User: The target is sporulation protein SsgA: MERPVSVVEHELELNLVLSPEHSVPVPARLSYGSHDPYAVYVTFHLDTGNPVTWVFARELLVEGTFRPCGQGDVRIWPTRSGRRSVLCLALSSPAGDALLEAPLPAVAAWLERAHRLVPPGSEMSTLDMDGSLAELLA

The starting minibinder is: MSPIEKMLEEIKEEVEDEKIKKLIEKIQEMIREGSDPEEIAKLRLYLVELTKKDGVLVQMVYNWWRYELQ

Predicted complex (target, then binder):
């Protein structure tokens, strides 16, 4: 029997930073499931278009709550915005670059829920894909 | 070279393990042949498992996957 698929989701509001003096709120949904245990899916709901989904390495997001990490298209670091602790996401794509601020305590708490669902180190045990890698590569 | 294949080539250059390189080459082959996306997604999960200790590498794999979602 395959293991049951479990999912944790959380909706929150990010700030899309357009300039040092101008940010706009962006509703977002965090999604994590045991079927893809290394990934966090974040869907951004922009006023002007279809929702956009980005995929983050779960453990890179976790590291980003503690210290700067990532490179290239995804860079993550903790900082302050006024009195609030925020998690910054610098994202690059062919459509352009975006800087987003997320409430750090909310993201960290949600990542702890993801870790309780699938602890680091047990990710493959939640996947019913224990077939031989050699067979796939043969 | 498409952006997707270029991303996979960059990941291949970052890894030392020949098993991981062969897996990437297989994924590239399957993309060029137009193979079933579900089969490609299985190989992605194996690639992530083999690179899981390097969060930057895992993120590069997911940057590639994000292009597949669009």
């Amino acid at each position: 029997m395959e293991r049951p698929v479990s999912v944790v989701e959380h909706e929150l509001e990010l700030n899309l930073v357009l300039s040092p003096e101008h940010s706009v709120p962006v509703p977002a949904r965090l999604s994590y499931g045991s079927h893809d245990p290394y990934a966090v899916y974040v869907t951004f709901h922009l006023d002007t278009g279809n929702p956009v989904t980005w995929v983050f390495a779960r453990e890179l997001l976790v590291e980003g709550t503690f210290r700067p990490c990532g490179q290239g298209d995804v860079r993550i670091w903790p900082t302050r915005s006024g009195r609030r602790s925020v998690l910054c996401l610098a994202l690059s794509s062919p459509a352009g670059d975006a800087l987003l601020e997320a409430p750090l305590p909310a993201v960290a708490a949600w990542l702890e829920r993801a870790h309780r669902l699938v602890p680091p180190g047990s990710e493959m045990s939640t996947l019913d894909m224990d077939g031989s890698l050699a067979e796939l590569l043969a | 070279m498409s952006p997707i294949e270029k991303m996979l080539e960059e990941i291949k250059e970052e890894v030392e393990d020949e098993k991981i390189k062969k897996l990437i080459e297989k994924i590239q082959e399957m993309i060029r042949e137009g193979s079933d996306p579900e089969e490609i997604a299985k190989l992605r999960l194996y690639l992530v498992e083999l690179t899981k200790k390097d969060g930057v590498l895992v993120q590069m794999v997911y940057n590639w996957w994000r292009y597949e979602l669009q």

All structures and binding outcomes here are predictions, with nothing measured. What does V58→T do in the binder?

Model: V58→T ranks worse, so the starting design remains the current lead. Both valine and threonine at this helix 4 position rest against target A57. Elsewhere, binder R66 gains a salt bridge to target D73 while binder R44 loses one to target D36, an exchange that doesn't clearly explain the drop.

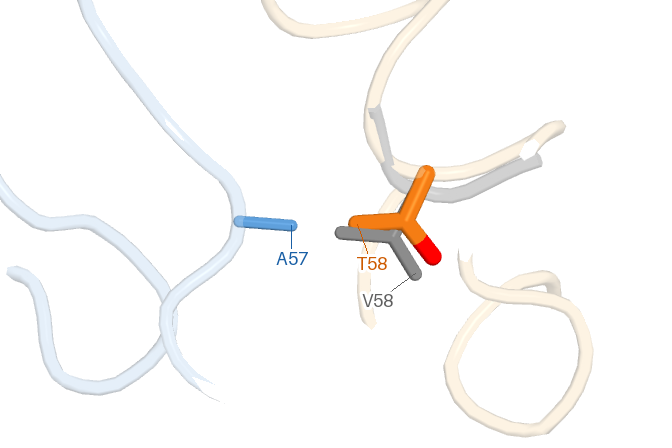
V58→T beside target A57, with the old side chain gray, the new one orange and target residues blue. Throughout, dashed lines are the polar contacts of just the one model drawn; the text follows the consensus of the predictions, so the two can differ.

User: What about M60→I?

Model: Predicted binding is weaker with M60→I, and it is dropped. Neither side chain at this helix 4 position holds a steady contact with the target. The same exchange of salt bridges appears, while binder K19 and Y46 gain contacts with target L137 and the D130 backbone, respectively. The cause may be indirect.

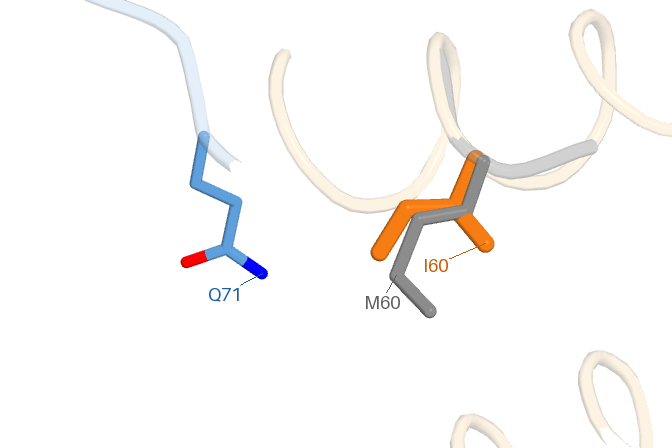
M60→I, shown with target Q71.

User: How does R44→L/Y67→R fare?

Model: R44→L/Y67→R ranks better and becomes the current lead. On helix 3, leucine gives up the arginine's salt bridge to target D36. On helix 4, position 67 trades packing against target P94 for a salt bridge to target D73. That charge pair plausibly helps, though neither mutation is tested alone. Binder Y46 and Q59 also gain packing on target M124 and A57, respectively, while several contacts with target Y38 are lost.

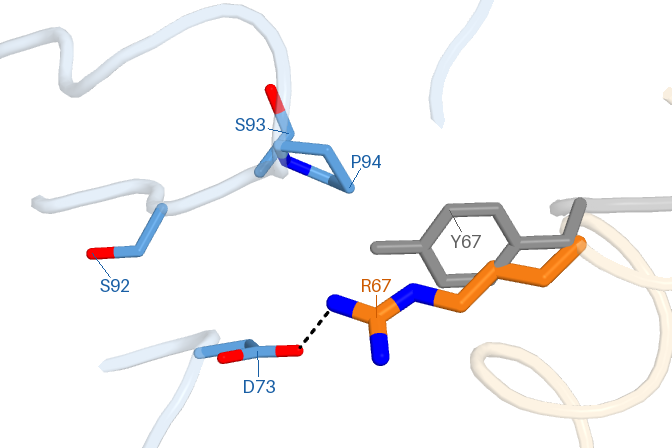
Y67→R with target D73, S92, S93 and P94.

User: And L45→M/E49→R?

Model: L45→M/E49→R ranks far worse, with no reliable bound arrangement. In the current lead's helix 3, L45 grazes target Y38, and E49 lies against target Y38 and M124. Either the longer methionine or the reversed charge could disturb this patch.

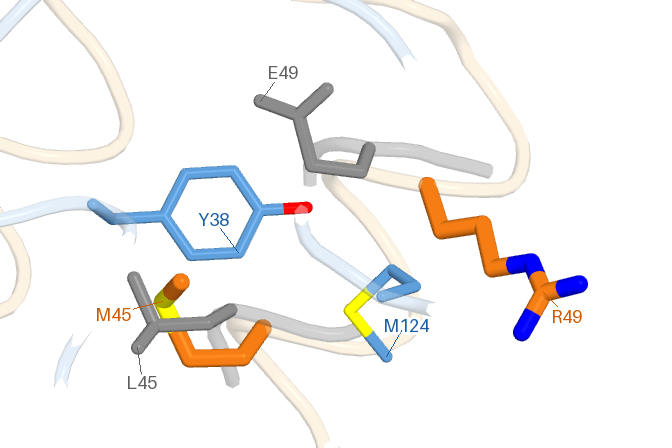
L45→M/E49→R with target Y38 and M124.

User: What happens with Q59→M/N63→M?

Model: Predicted binding is far weaker for Q59→M/N63→M, and the binder cannot be placed with confidence. In the current lead, Q59 on helix 4 hydrogen-bonds to the backbone of target V55 and A57 while nestling against F56, A57, L60 and V74. Binder N63 only brushes target D73 and V74. Methionine cannot reproduce an amide's hydrogen bonds, but either mutation could be responsible.

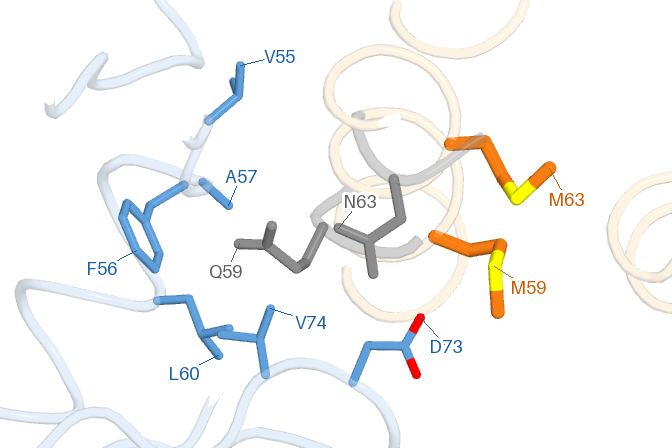
Q59→M/N63→M laid onto the earlier design's pose, with target V55, F56, A57, L60, D73 and V74.

User: What about N63→L alone?

Model: N63→L also ranks far worse and leaves the pose uncertain. Binder N63 therefore matters more than its light contacts suggest. A small polar side chain may suit the space beside target D73 and V74, where a hydrophobic one could crowd the charged aspartate.

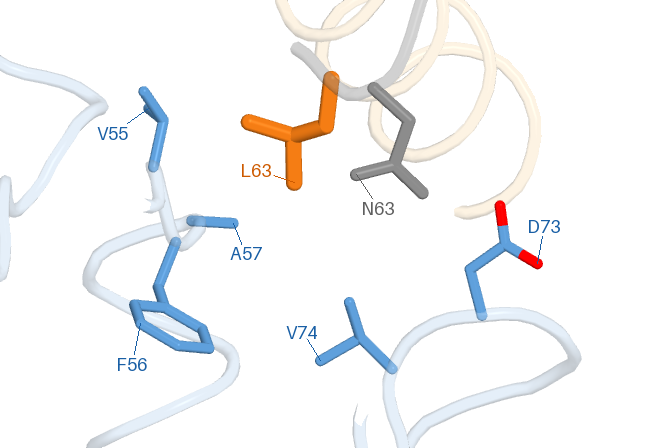
N63→L laid onto the earlier design's pose, with target V55, F56, A57, D73 and V74.

User: What does K19→R/E49→K do?

Model: K19→R/E49→K is predicted to diminish binding sharply, and no dependable complex emerges. Binder K19, on helix 2, only skims target L137, and arginine preserves its charge. Suspicion falls more on position 49, where a positive residue beside target Y38 and M124 again accompanies a large loss, though again with a second mutation present.

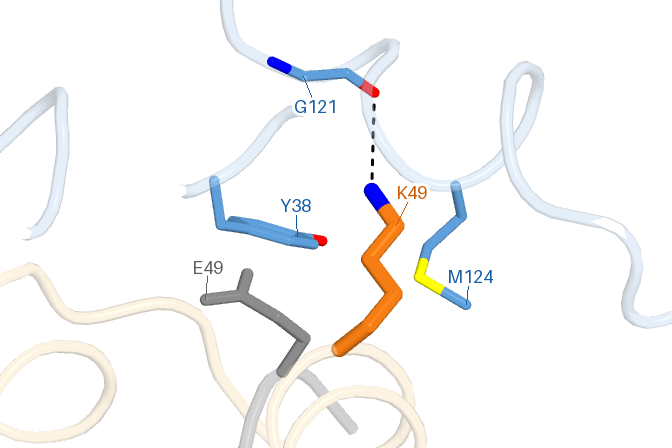
E49→K with target Y38, G121 and M124.

User: How about G55→S/V58→T?

Model: G55→S/V58→T is predicted to boost binding, and both mutations join the current lead. Glycine on helix 4 hardly reaches target A57 and L60, whereas serine sits against target E59 and L60 and offers a hydroxyl. Binder T58 keeps the contact with target A57. Elsewhere, binder V56 leaves target G70, and binder E49 comes near the like-charged target E123. Since V58→T alone ranks worse, serine is the likelier contributor, but that comparison comes from a different background.

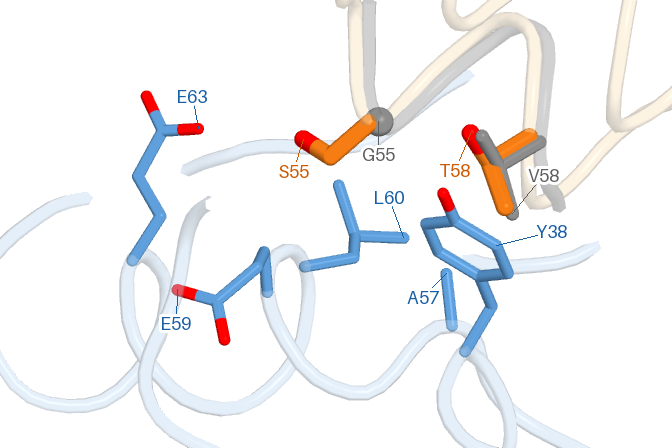
G55→S/V58→T with target Y38, A57, E59, L60 and E63.

User: And A41→K?

Model: Predicted binding is stronger with A41→K, making this design the current lead. Alanine on helix 3 has no lasting target contact, while the long, positive lysine forms a salt bridge with target D36. That probably explains the gain, as it restores a charge partner that the aspartate lost with R44→L.

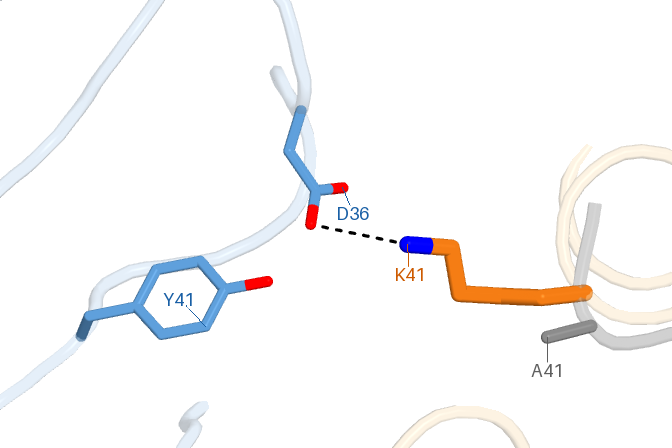
A41→K with target D36 and Y41.

User: What comes of L45→Y?

Model: L45→Y ranks far worse, and the binder's placement becomes unreliable. In the current lead, L45 lies against target Y38. A larger, rigid ring with a hydroxyl may simply not fit the space that leucine occupies.

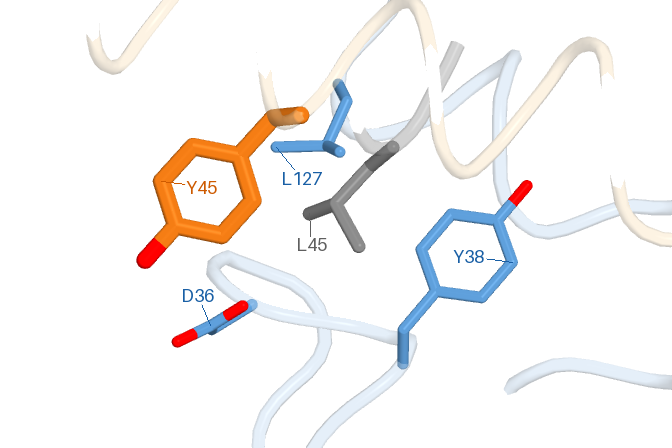
L45→Y laid onto the earlier design's pose, with target D36, Y38 and L127.

User: What about Y46→F?

Model: Y46→F ranks about the same, so tyrosine stays. On helix 3, it contacts target M124 and L133, and phenylalanine keeps both while adding M129 and L137. Binder K19 gains a hydrogen bond to the target L137 backbone, and binder K42 loses target M129. The ring seems to be what this hydrophobic patch uses, with the hydroxyl dispensable.

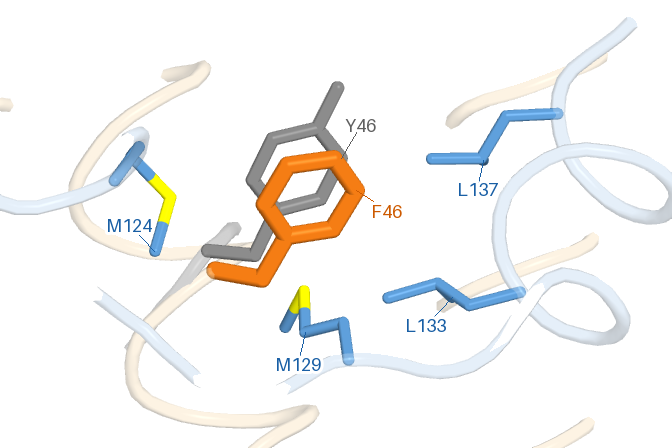
Y46→F with target M124, M129, L133 and L137.

User: How does K41→L fare?

Model: K41→L is predicted to diminish binding. Leucine loses the salt bridge to target D36 and finds no steady contact in its place. New hydrogen bonds, from binder K42 to the target D128 backbone and from binder W65 to target Y41, apparently don't compensate. This supports charge pairing as the reason lysine helps.

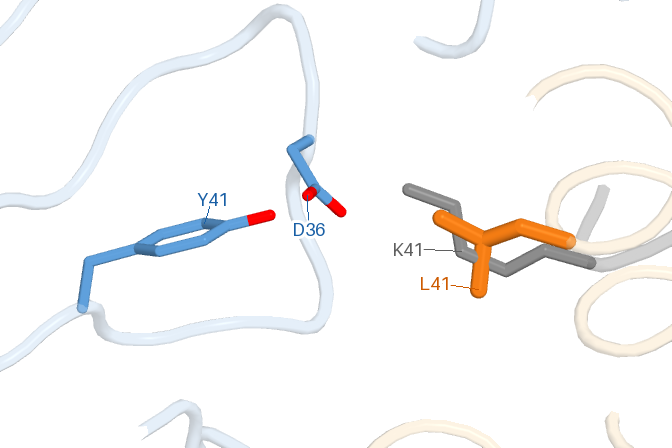
K41→L with target D36 and Y41.

User: And E49→H/M60→I?

Model: Predicted binding is essentially unchanged with E49→H/M60→I, and the current lead stands. Histidine keeps the packing against target Y38 and M124 and removes the like-charge approach to target E123, with no evident net benefit. Either residue at binder position 60 only grazes target Q71. Position 49 thus seems not to require a negative charge.

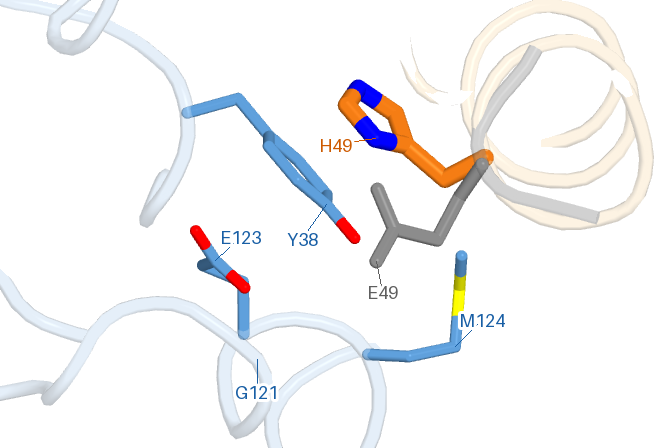
E49→H with target Y38, G121, E123 and M124.

User: What does E39→I/L69→R do?

Model: E39→I/L69→R ranks about level and is not kept. Position 39 on helix 3 goes from no steady contact to brushing target L136, while position 69 on helix 4 stays unengaged. Binder K42, L43 and L45 gain packing around target L127 and L133, but binder K26 and K42 lose target L136 and M129, respectively. These shifts may cancel.

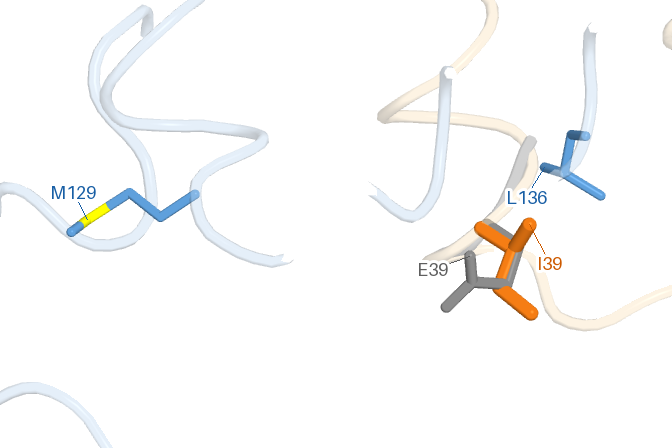
E39→I with target M129 and L136.

User: What happens with Y46→K/Q59→L?

Model: Predicted binding is far weaker for Y46→K/Q59→L, with no trustworthy pose. Lysine puts a charge where the ring meets hydrophobic target M124 and L133. Leucine cannot make glutamine's hydrogen bonds to the backbone of target V55 and A57. Both changes look costly, and their shares cannot be separated.

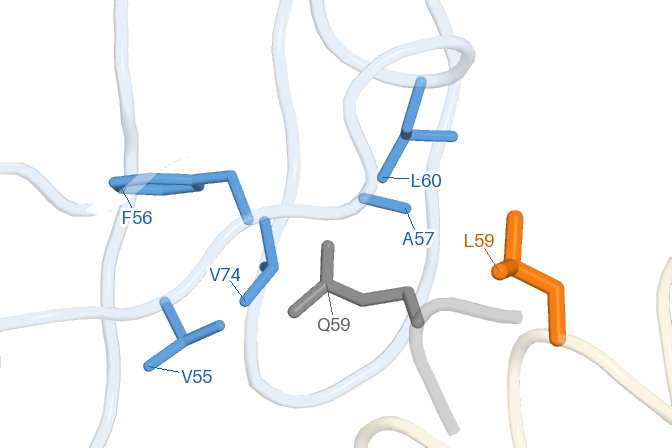
Q59→L laid onto the earlier design's pose, with target V55, F56, A57, L60 and V74.

User: How about Q59→Y/N63→M?

Model: Q59→Y/N63→M ranks far worse and also lacks a convincing bound position. Tyrosine is probably too bulky to mimic glutamine against the target backbone. However, the design also removes binder N63 from beside target D73 and V74, and N63→L suggests that this could be enough.

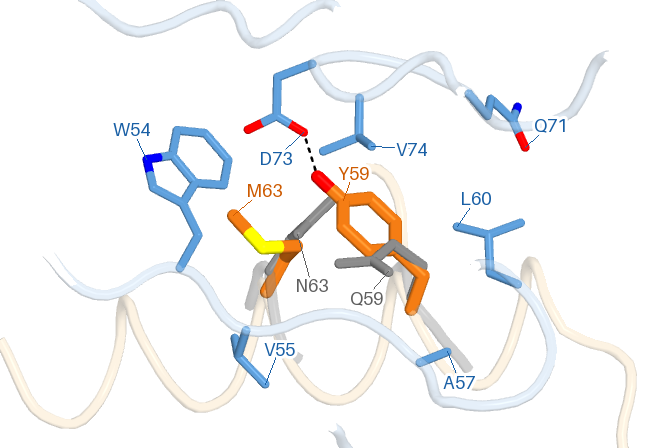
Q59→Y/N63→M with target W54, V55, A57, L60, Q71, D73 and V74.

User: What does M60→I alone do on the current lead?

Model: M60→I now ranks about the same, and methionine stays. Both side chains make only glancing contact with target Q71. The same mutation ranks worse in the starting design, so its effect appears to depend on the surrounding sequence.

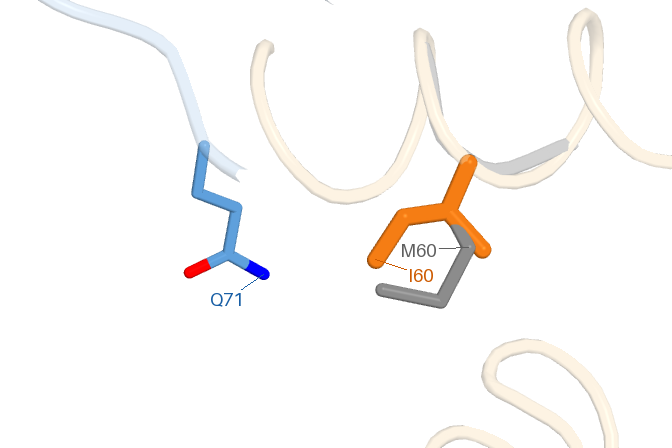
M60→I beside target Q71.

User: And W65→K/R66→Y?

Model: W65→K/R66→Y is predicted to diminish binding. On helix 4, W65 covers target Y41 and V55, and binder R66 lies against target W54. The new lysine makes no steady contact, while tyrosine takes over target Y41 and V55, hydrogen-bonding to the former but leaving W54. Although binder T58 gains target Y38, one ring apparently cannot replace the original pair.

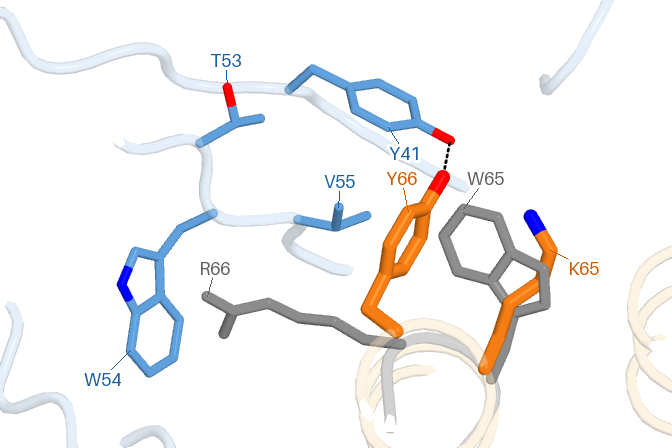
W65→K/R66→Y with target Y41, T53, W54 and V55.

User: What about K26→E?

Model: K26→E leaves predicted binding much the same and is not carried forward. Either side chain on helix 2 rests against target L136, suggesting that charge matters little there. Added contacts from binder K42 to the target D128 backbone and from binder Y46 to target L137 bring no clear benefit.

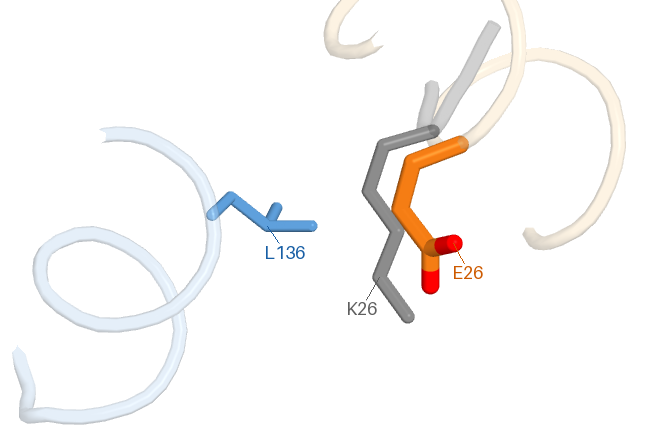
K26→E with target L136.

User: Which design is best overall?

Model: The design carrying A41→K/R44→L/G55→S/V58→T/Y67→R ranks far better than the start and has a confidently predicted interface. Its sequence is: MSPIEKMLEEIKEEVEDEKIKKLIEKIQEMIREGSDPEEIKKLLLYLVELTKKDSVLTQMVYNWWRRELQ

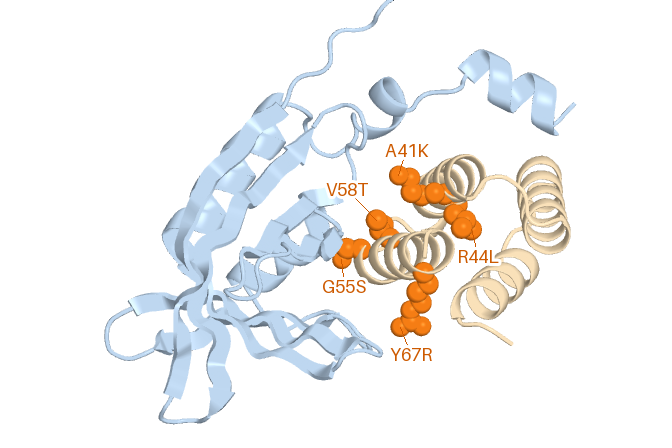
The whole final complex, with the target pale blue, the binder pale orange and side chains that differ from the start as orange spheres.

User: What does this target want from a binder?

Model: The predictions favor an interface carried by binder helices 3 and 4. On helix 4, they favor glutamine at 59, hydrogen-bonding to the backbone of target V55 and A57, and a small polar asparagine at 63. Every design replacing either ranks far worse, though only position 63 is changed alone. Binder Y62, never varied, hydrogen-bonds to target D36 and lies against Y38, A39 and V55. The large binder residues W65 and R66 cover target Y41, V55 and W54, and a small serine at 55 hydrogen-bonds to target E63 in the final design.

On helix 3, the predictions favor leucine at 45 against target Y38, an aromatic ring at 46 against target M124 and L133, and glutamate or histidine at 49. Positive side chains at binder positions 41 and 67 pair with target D36 and D73, with the cleaner evidence at 41.

They disfavor tyrosine at binder position 45, hydrophobic replacements at 63 and losing the charge at 41. On the less certain evidence of paired mutations, they also disfavor lysine at 46, lysine or arginine at 49, and replacing binder W65 and R66 together.